Student: The target is the ToxB-like N-terminal ascomycota domain-containing protein from the Colletotrichum gloeosporioides species complex, with this sequence: MRATLLVILTTCFAGVTIAQQTACQIELLNINQEVVDSVCIPCDSTRAMRDATAPHGAVNYQVHVDSNCGVGLDRGNLVNGATFRSAGPCTP

The starting nanobody is: QVQLVESGGGLVRTGGSLRLSCAASGSISGIDSMKWYRQAPGLQREWIATISSSGSTKYASSVEGRFTGSRENEETVYLYLNNLEPEDTAVYYCEVEDIETGEFYWGQGTQVTVSS

Modelled complex:
Amino acid sequence: MRATLLVILTTCFAGVTIAQQTACQIELLNINQEVVDSVCIPCDSTRAMRDATAPHGAVNYQVHVDSNCGVGLDRGNLVNGATFRSAGPCTP
Amino acid sequence: QVQLVESGGGLVRTGGSLRLSCAASGSISGIDSMKWYRQAPGLQREWIATISSSGSTKYASSVEGRFTGSRENEETVYLYLNNLEPEDTAVYYCEVEDIETGEFYWGQGTQVTVSS
Repeated sequence: MRATLLVILTTCFAGVTIAQQTACQIELLNINQEVVDSVCIPCDSTRAMRDATAPHGAVNYQVHVDSNCGVGLDRGNLVNGATFRSAGPCTP
Repeated sequence: QVQLVESGGGLVRTGGSLRLSCAASGSISGIDSMKWYRQAPGLQREWIATISSSGSTKYASSVEGRFTGSRENEETVYLYLNNLEPEDTAVYYCEVEDIETGEFYWGQGTQVTVSS
């Protein structure tokens, strides 16, 4: 039954595609633990995230995620008590 | 350059609904997520929604369950505002990042006024 094998092959290809396109939903929280931005960031990629609630004007971050959804900043450090949280996988 | 135009704002009564639109145009290397923000007089700009390129959505807790974002195509998103309250009165802005340059763009905004 070659149709069943094609479905299995499609599933394996979809698995490989999902692994290559794996992305992480990243939330930016302010000091009050409110989510002030949420972006789906592909693994091994950088996207901008913004804290518009910052006391002296919006703060922009260049947020990098690695293949394990580890979060880093391409520059600088978190300020104003802000933190990042991974909220699981997503589709960008 | 990228141009964003928000539209669909207006005056509505409490409990009313509106649909906001945002259209991006110009030379964009790559659009990914499109976001909605709002700003009431005297307050800071507040993130309210992110709509990914695939159309998936995330919302600020203040609007979740009442507002719905959707994506028509790569350059156009909507924001459906339901069960509006006076506290939702603000100028609503759309924002996009060009993922190749890292630059942000946003439009002039569209005014939403909710009367009691």

Tutor: All structures and binding effects here are computed by a model, not measured.

Student: Numbering each chain sequentially, the first candidate changes the nanobody's S to K at position 52. Suppose I say that predicted recognition of the target suffers. True?

Tutor: True, it is predicted to suffer badly. In the reference, our best design so far, S52 lies in CDR2 and just grazes the target's T91 and P92. With lysine, the model cannot place the nanobody reliably. A long, charged side chain may be hard to fit there.

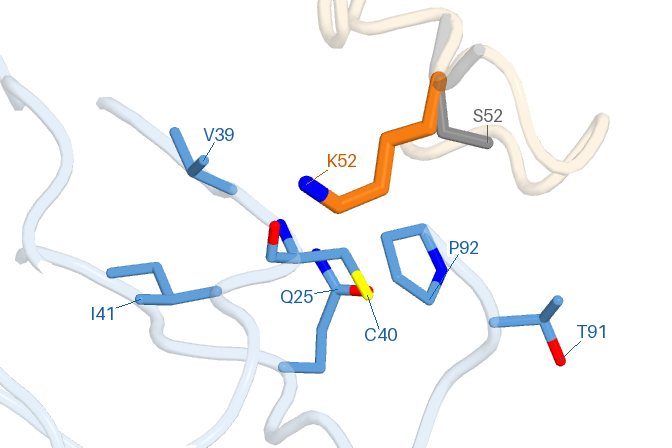
S to K at position 52, overlaid on the reference pose near Q25, V39, T91 and P92, with the old side chain gray, the new one orange and target residues blue. Dashes in these pictures mark polar contacts in a single prediction; the text follows the consensus of the predictions, so the two can differ.

Student: Should S to A at position 56 be avoided?

Tutor: Yes, predicted binding drops. S56, also in CDR2, makes only glancing contact with the target's T91, yet alanine leaves the binding arrangement uncertain. That contact explains little, though the lost hydroxyl might help shape the loop.

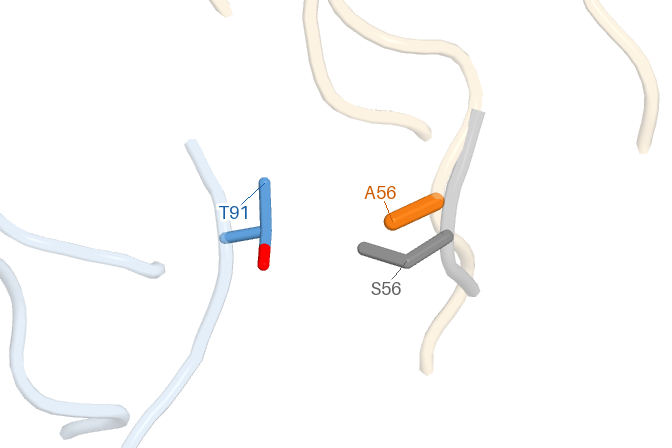
S to A at position 56, with the target's T91.

Student: Does S to D at position 54 leave predicted binding unchanged?

Tutor: No, it goes down sharply. The nanobody's S54 hydrogen-bonds to the backbone of the target's T91, and no dependable complex emerges with aspartate. Serine can donate a hydrogen bond through its hydroxyl, while a charged aspartate side chain can only accept, which may be the problem.

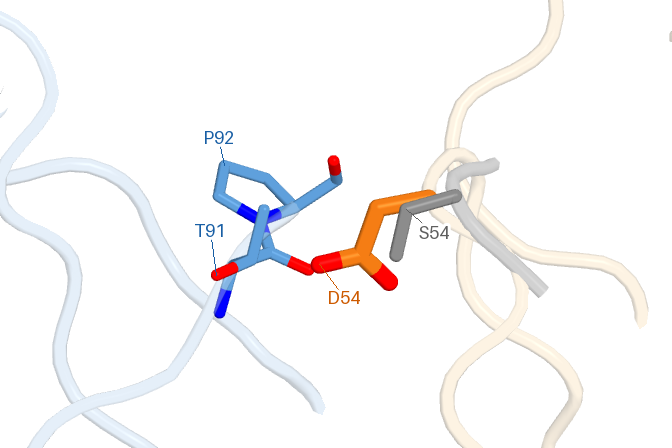
S to D at position 54, overlaid on the reference pose beside the target's T91 and P92.

Student: With S to E at position 53, is the candidate expected to bind more strongly or more weakly than the reference?

Tutor: Much more weakly. S53 of CDR2 brushes the target's P92, and with glutamate the docking becomes uncertain. Proline offers no complementary charge, so a larger, acidic neighbour plausibly brings crowding with little in return.

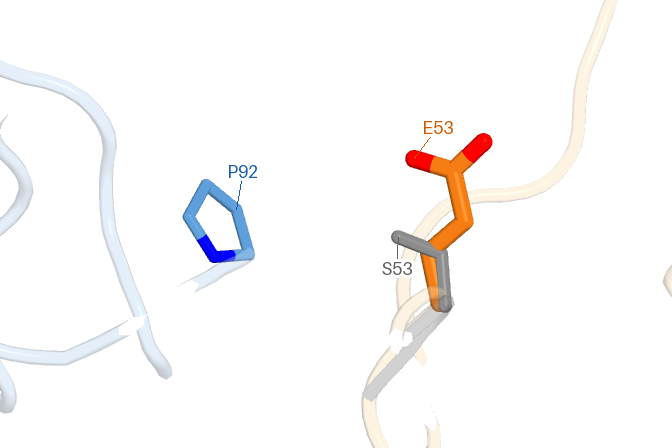
S to E at position 53, overlaid on the reference pose near the target's P92.

Student: My next claim is that D to N at position 32 impairs recognition. Is that true?

Tutor: True, the predicted loss is large. D32 in CDR1 forms a salt bridge with the target's R47, and the asparagine candidate has no trustworthy placement. Asparagine keeps nearly the same shape but is neutral, which suggests that the negative charge matters.

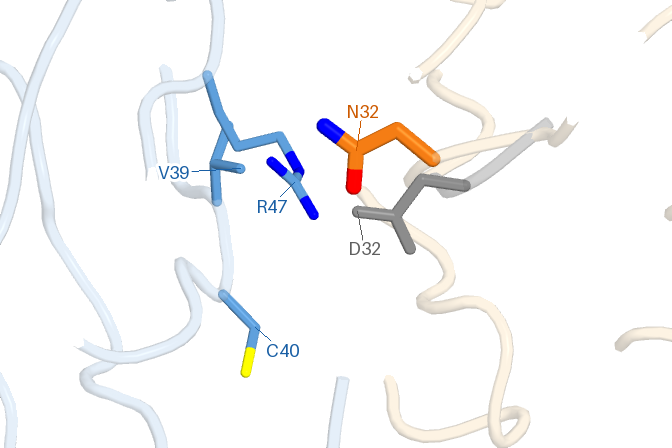
D to N at position 32, with the target's V39, C40 and R47.

Student: Is S to I at position 54 a substitution to avoid?

Tutor: Yes, modelled binding falls steeply, and the model finds no convincing fit. Isoleucine's side chain cannot hydrogen-bond to the backbone of the target's T91. It and aspartate differ greatly, but both are larger than serine and lack its hydroxyl, so a small donor seems to suit this spot.

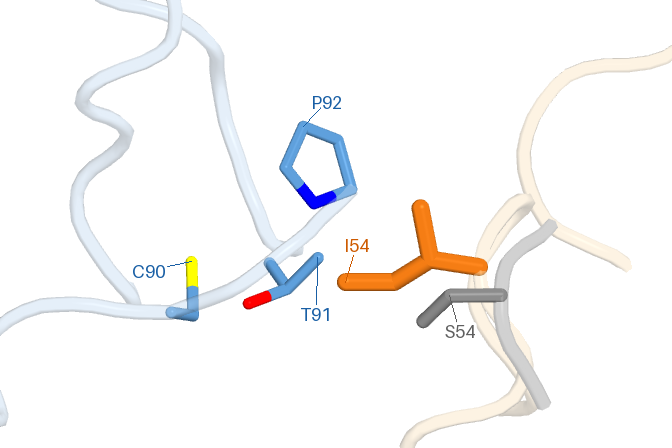
S to I at position 54, overlaid on the reference pose beside the target's C90, T91 and P92.

Student: Does predicted binding stay the same with K to Q at position 58?

Tutor: No, it goes down. K58 in CDR2 rests against the target's Q25 and S38, whereas glutamine leaves the complex poorly defined. Lysine's reach or its positive charge may help here, but this substitution reduces the one and removes the other.

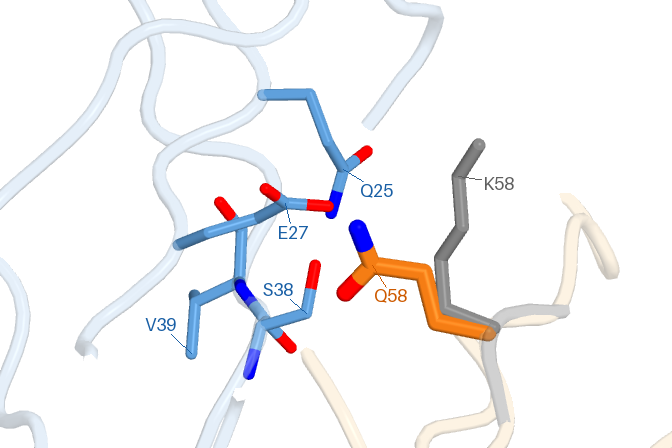
K to Q at position 58, overlaid on the reference pose near the target's Q25, E27, S38 and V39.

Student: Take S to A at position 52 together with F to L at position 104. Is that a stronger or weaker binder in the model?

Tutor: Far weaker in the model, with no settled orientation. In the reference, S52 skims the target's T91 and P92, and F104 in CDR3 lies against its A48 and N60. Losing the hydroxyl, the aromatic ring or both could be responsible.

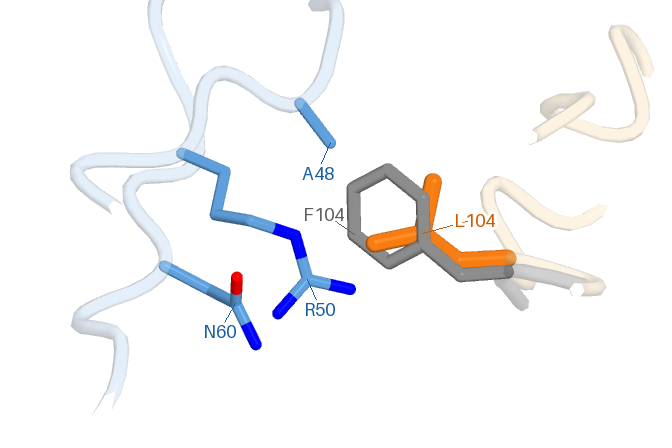
F to L at position 104, overlaid on the reference pose near the target's A48, R50 and N60.

Student: K to S at position 58 plus F to P at position 104 would impair recognition. True?

Tutor: True, a severe loss is predicted, and the new contacts cannot be trusted. Serine is probably too short to reach the target's Q25 and S38 as lysine does. Proline removes the aromatic ring facing its A48 and N60 and constrains the nanobody's backbone. The blame cannot be divided between them.

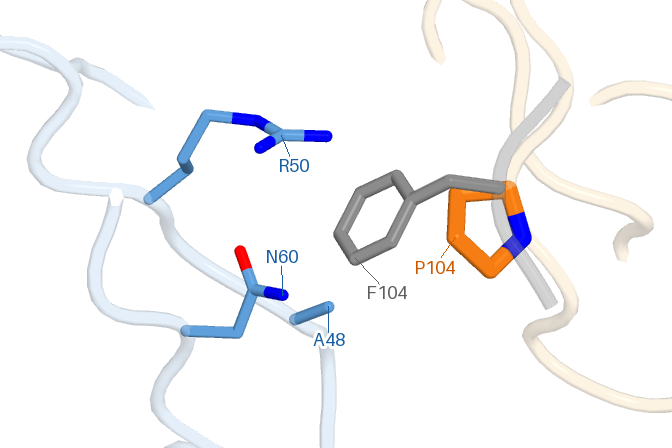
F to P at position 104, overlaid on the reference pose near the target's A48, R50 and N60.

Student: Should we steer clear of F to W at position 104?

Tutor: Not necessarily; it is predicted to be about neutral. Tryptophan sits against the target's A48 and N60 just as phenylalanine does. The site appears to accept either aromatic ring without rewarding extra size, and the reference keeps F104.

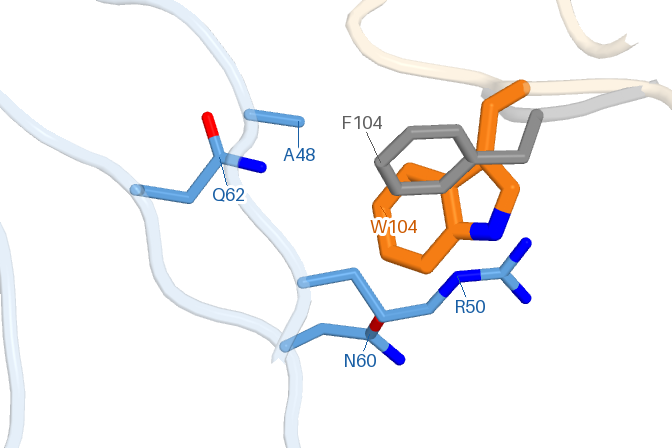
F to W at position 104, with the target's A48, R50, N60 and Q62.

Student: Do D to E at position 32 and S to D at position 54 together leave predicted binding unchanged?

Tutor: No, it falls a long way. With the complex now uncertain, neither the salt bridge to the target's R47 nor the hydrogen bond to its T91 can be confirmed. Aspartate at position 54 is already very damaging alone, so we cannot tell whether glutamate could serve at position 32.

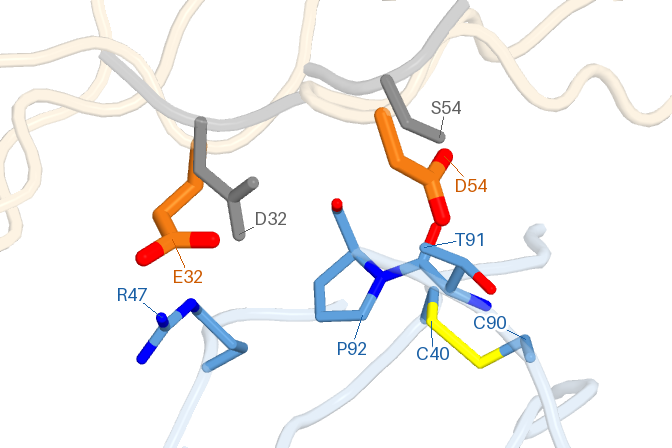
D to E at position 32 and S to D at position 54, overlaid on the reference pose with the target's C40, R47, C90, T91 and P92.

Student: What about D to W at position 32 with S to T at position 56: stronger or weaker than the reference?

Tutor: Much weaker, by prediction, and no credible binding mode appears. Tryptophan cannot form the salt bridge with the target's R47, which fits the asparagine result. Threonine keeps a hydroxyl but adds a methyl group where serine grazes the target's T91, and its own effect is unknown.

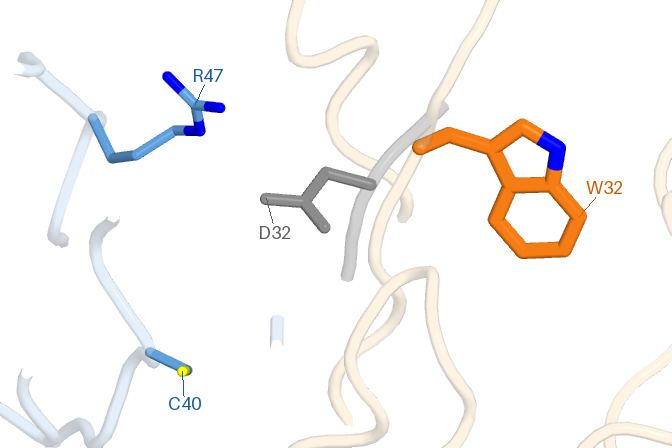
D to W at position 32, with the target's C40 and R47.

Student: I propose that G to S at position 30 impairs recognition. True?

Tutor: Not true; recognition is predicted to improve. Neither residue at this CDR1 position touches the target consistently, so contacts do not explain the gain. Serine is less flexible than glycine and might steady the loop carrying D32. This candidate becomes the reference, and S30 carries forward.

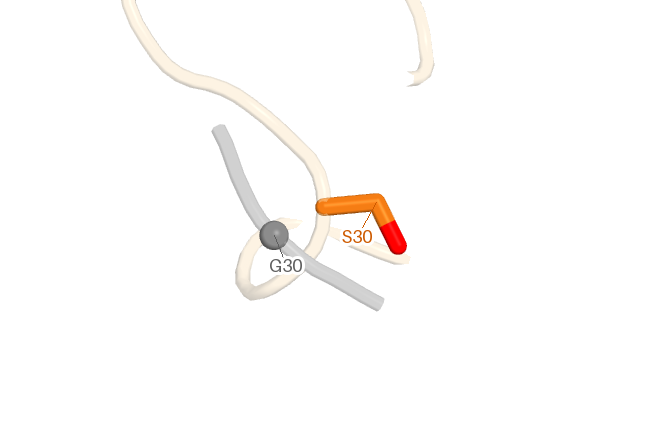
G to S at position 30, with no target residue close enough to be drawn.

Student: Should S to P at position 33 be avoided?

Tutor: Yes, computed binding drops heavily against the new reference. S33 in CDR1 only lightly meets the target's V39, but with proline the model cannot settle on a complex. Proline restricts the backbone and lacks an amide hydrogen, so it may distort the loop right beside D32.

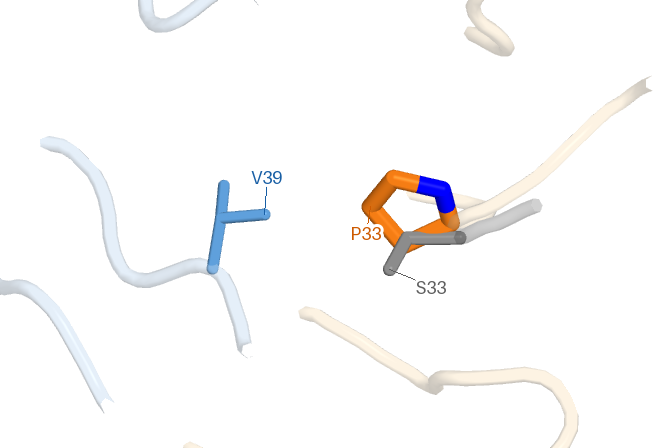
S to P at position 33, overlaid on the reference pose near the target's V39.

Student: Is predicted binding unaffected by E to W at position 97?

Tutor: No, it goes up substantially. E97 in CDR3 touches the target's A48 and hydrogen-bonds to its backbone. Tryptophan gives up that bond but lies against both R47 and A48. Elsewhere, the nanobody's K35 loses its close packing against the target's D37. A broad ring covering this patch seems to outweigh those losses. W97 joins S30 in the reference.

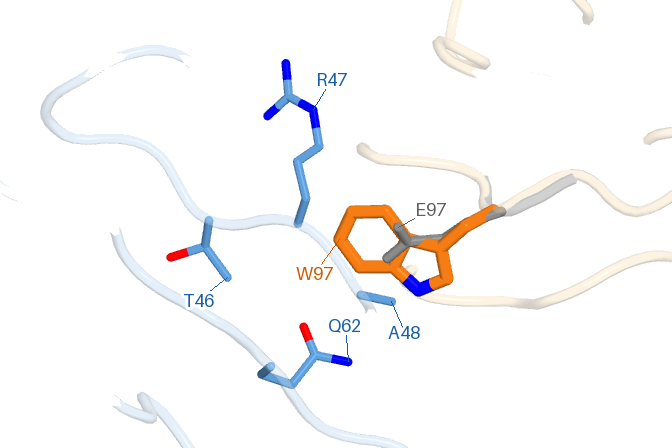
E to W at position 97, with the target's T46, R47, A48 and Q62.

Student: With M to R at position 34 and T to V at position 57, do we expect a stronger or weaker binder than the reference?

Tutor: Stronger, the model predicts, and both substitutions are kept. Neither position 34 in CDR1 nor position 57 in CDR2 has a lasting target contact, before or after. However, the nanobody's K35 regains its packing against the target's D37 and adds a hydrogen bond to the backbone of its A48. The effect may therefore be indirect, and neither substitution can take the credit alone.

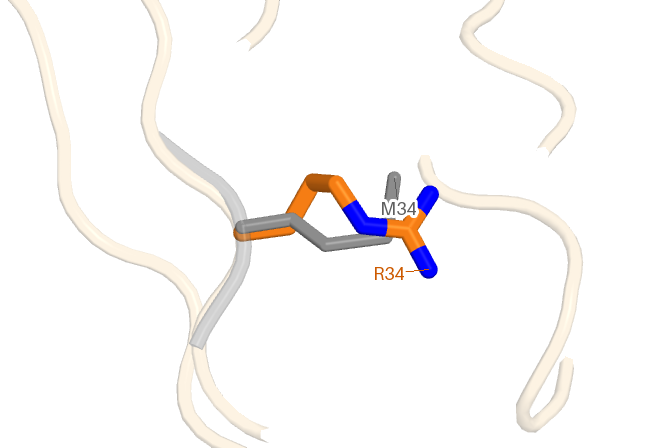
M to R at position 34, with no target residue near enough to be shown.

Student: Which design is best overall?

Tutor: That last candidate, which carries S30, R34, V57 and W97. It has a confidently modelled interface and is predicted to bind far better than the starting nanobody. Its sequence is: QVQLVESGGGLVRTGGSLRLSCAASGSISSIDSRKWYRQAPGLQREWIATISSSGSVKYASSVEGRFTGSRENEETVYLYLNNLEPEDTAVYYCEVWDIETGEFYWGQGTQVTVSS

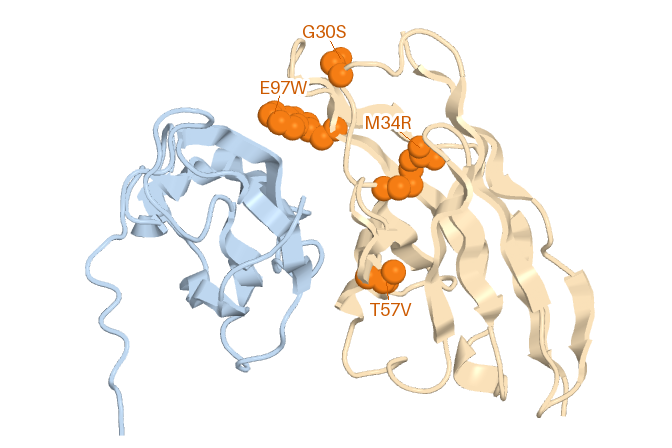
The whole final complex, with the target pale blue, the nanobody pale orange and side chains that differ from the start as orange spheres.

Student: So what does this target want from a binder?

Tutor: The predictions favor complementary charges along its strands: the nanobody's D32 pairs with the target's R47, E95 with R50, and K35 with D37. They also favor broad nonpolar surfaces. The nanobody's W97 covers the target's T46 to A48, with I99 also against R47. F104 meets A48, R50 and N60, and tryptophan does about as well at that position.

In CDR2, the predictions favor a small serine at position 54, hydrogen-bonding to the backbone of the target's T91 and P92, and a long lysine at position 58 against its Q25 and S38. The nanobody's T50 also hydrogen-bonds to the backbone of that S38.

The framework contributes too, although no candidate varies it. Its W47 spans the target's V35 to S38, Y37 and W106 lie against the target's R50, and Q44 hydrogen-bonds to the backbone of the target's T53 and A54.

Student: And what should a design avoid?

Tutor: The predictions argue against removing the nanobody's charge at position 32, putting proline at 33, shortening K58 or trimming S56 to alanine. They also disfavor larger side chains at positions 52 to 54, and favor keeping those serines even where their contact with the target looks slight.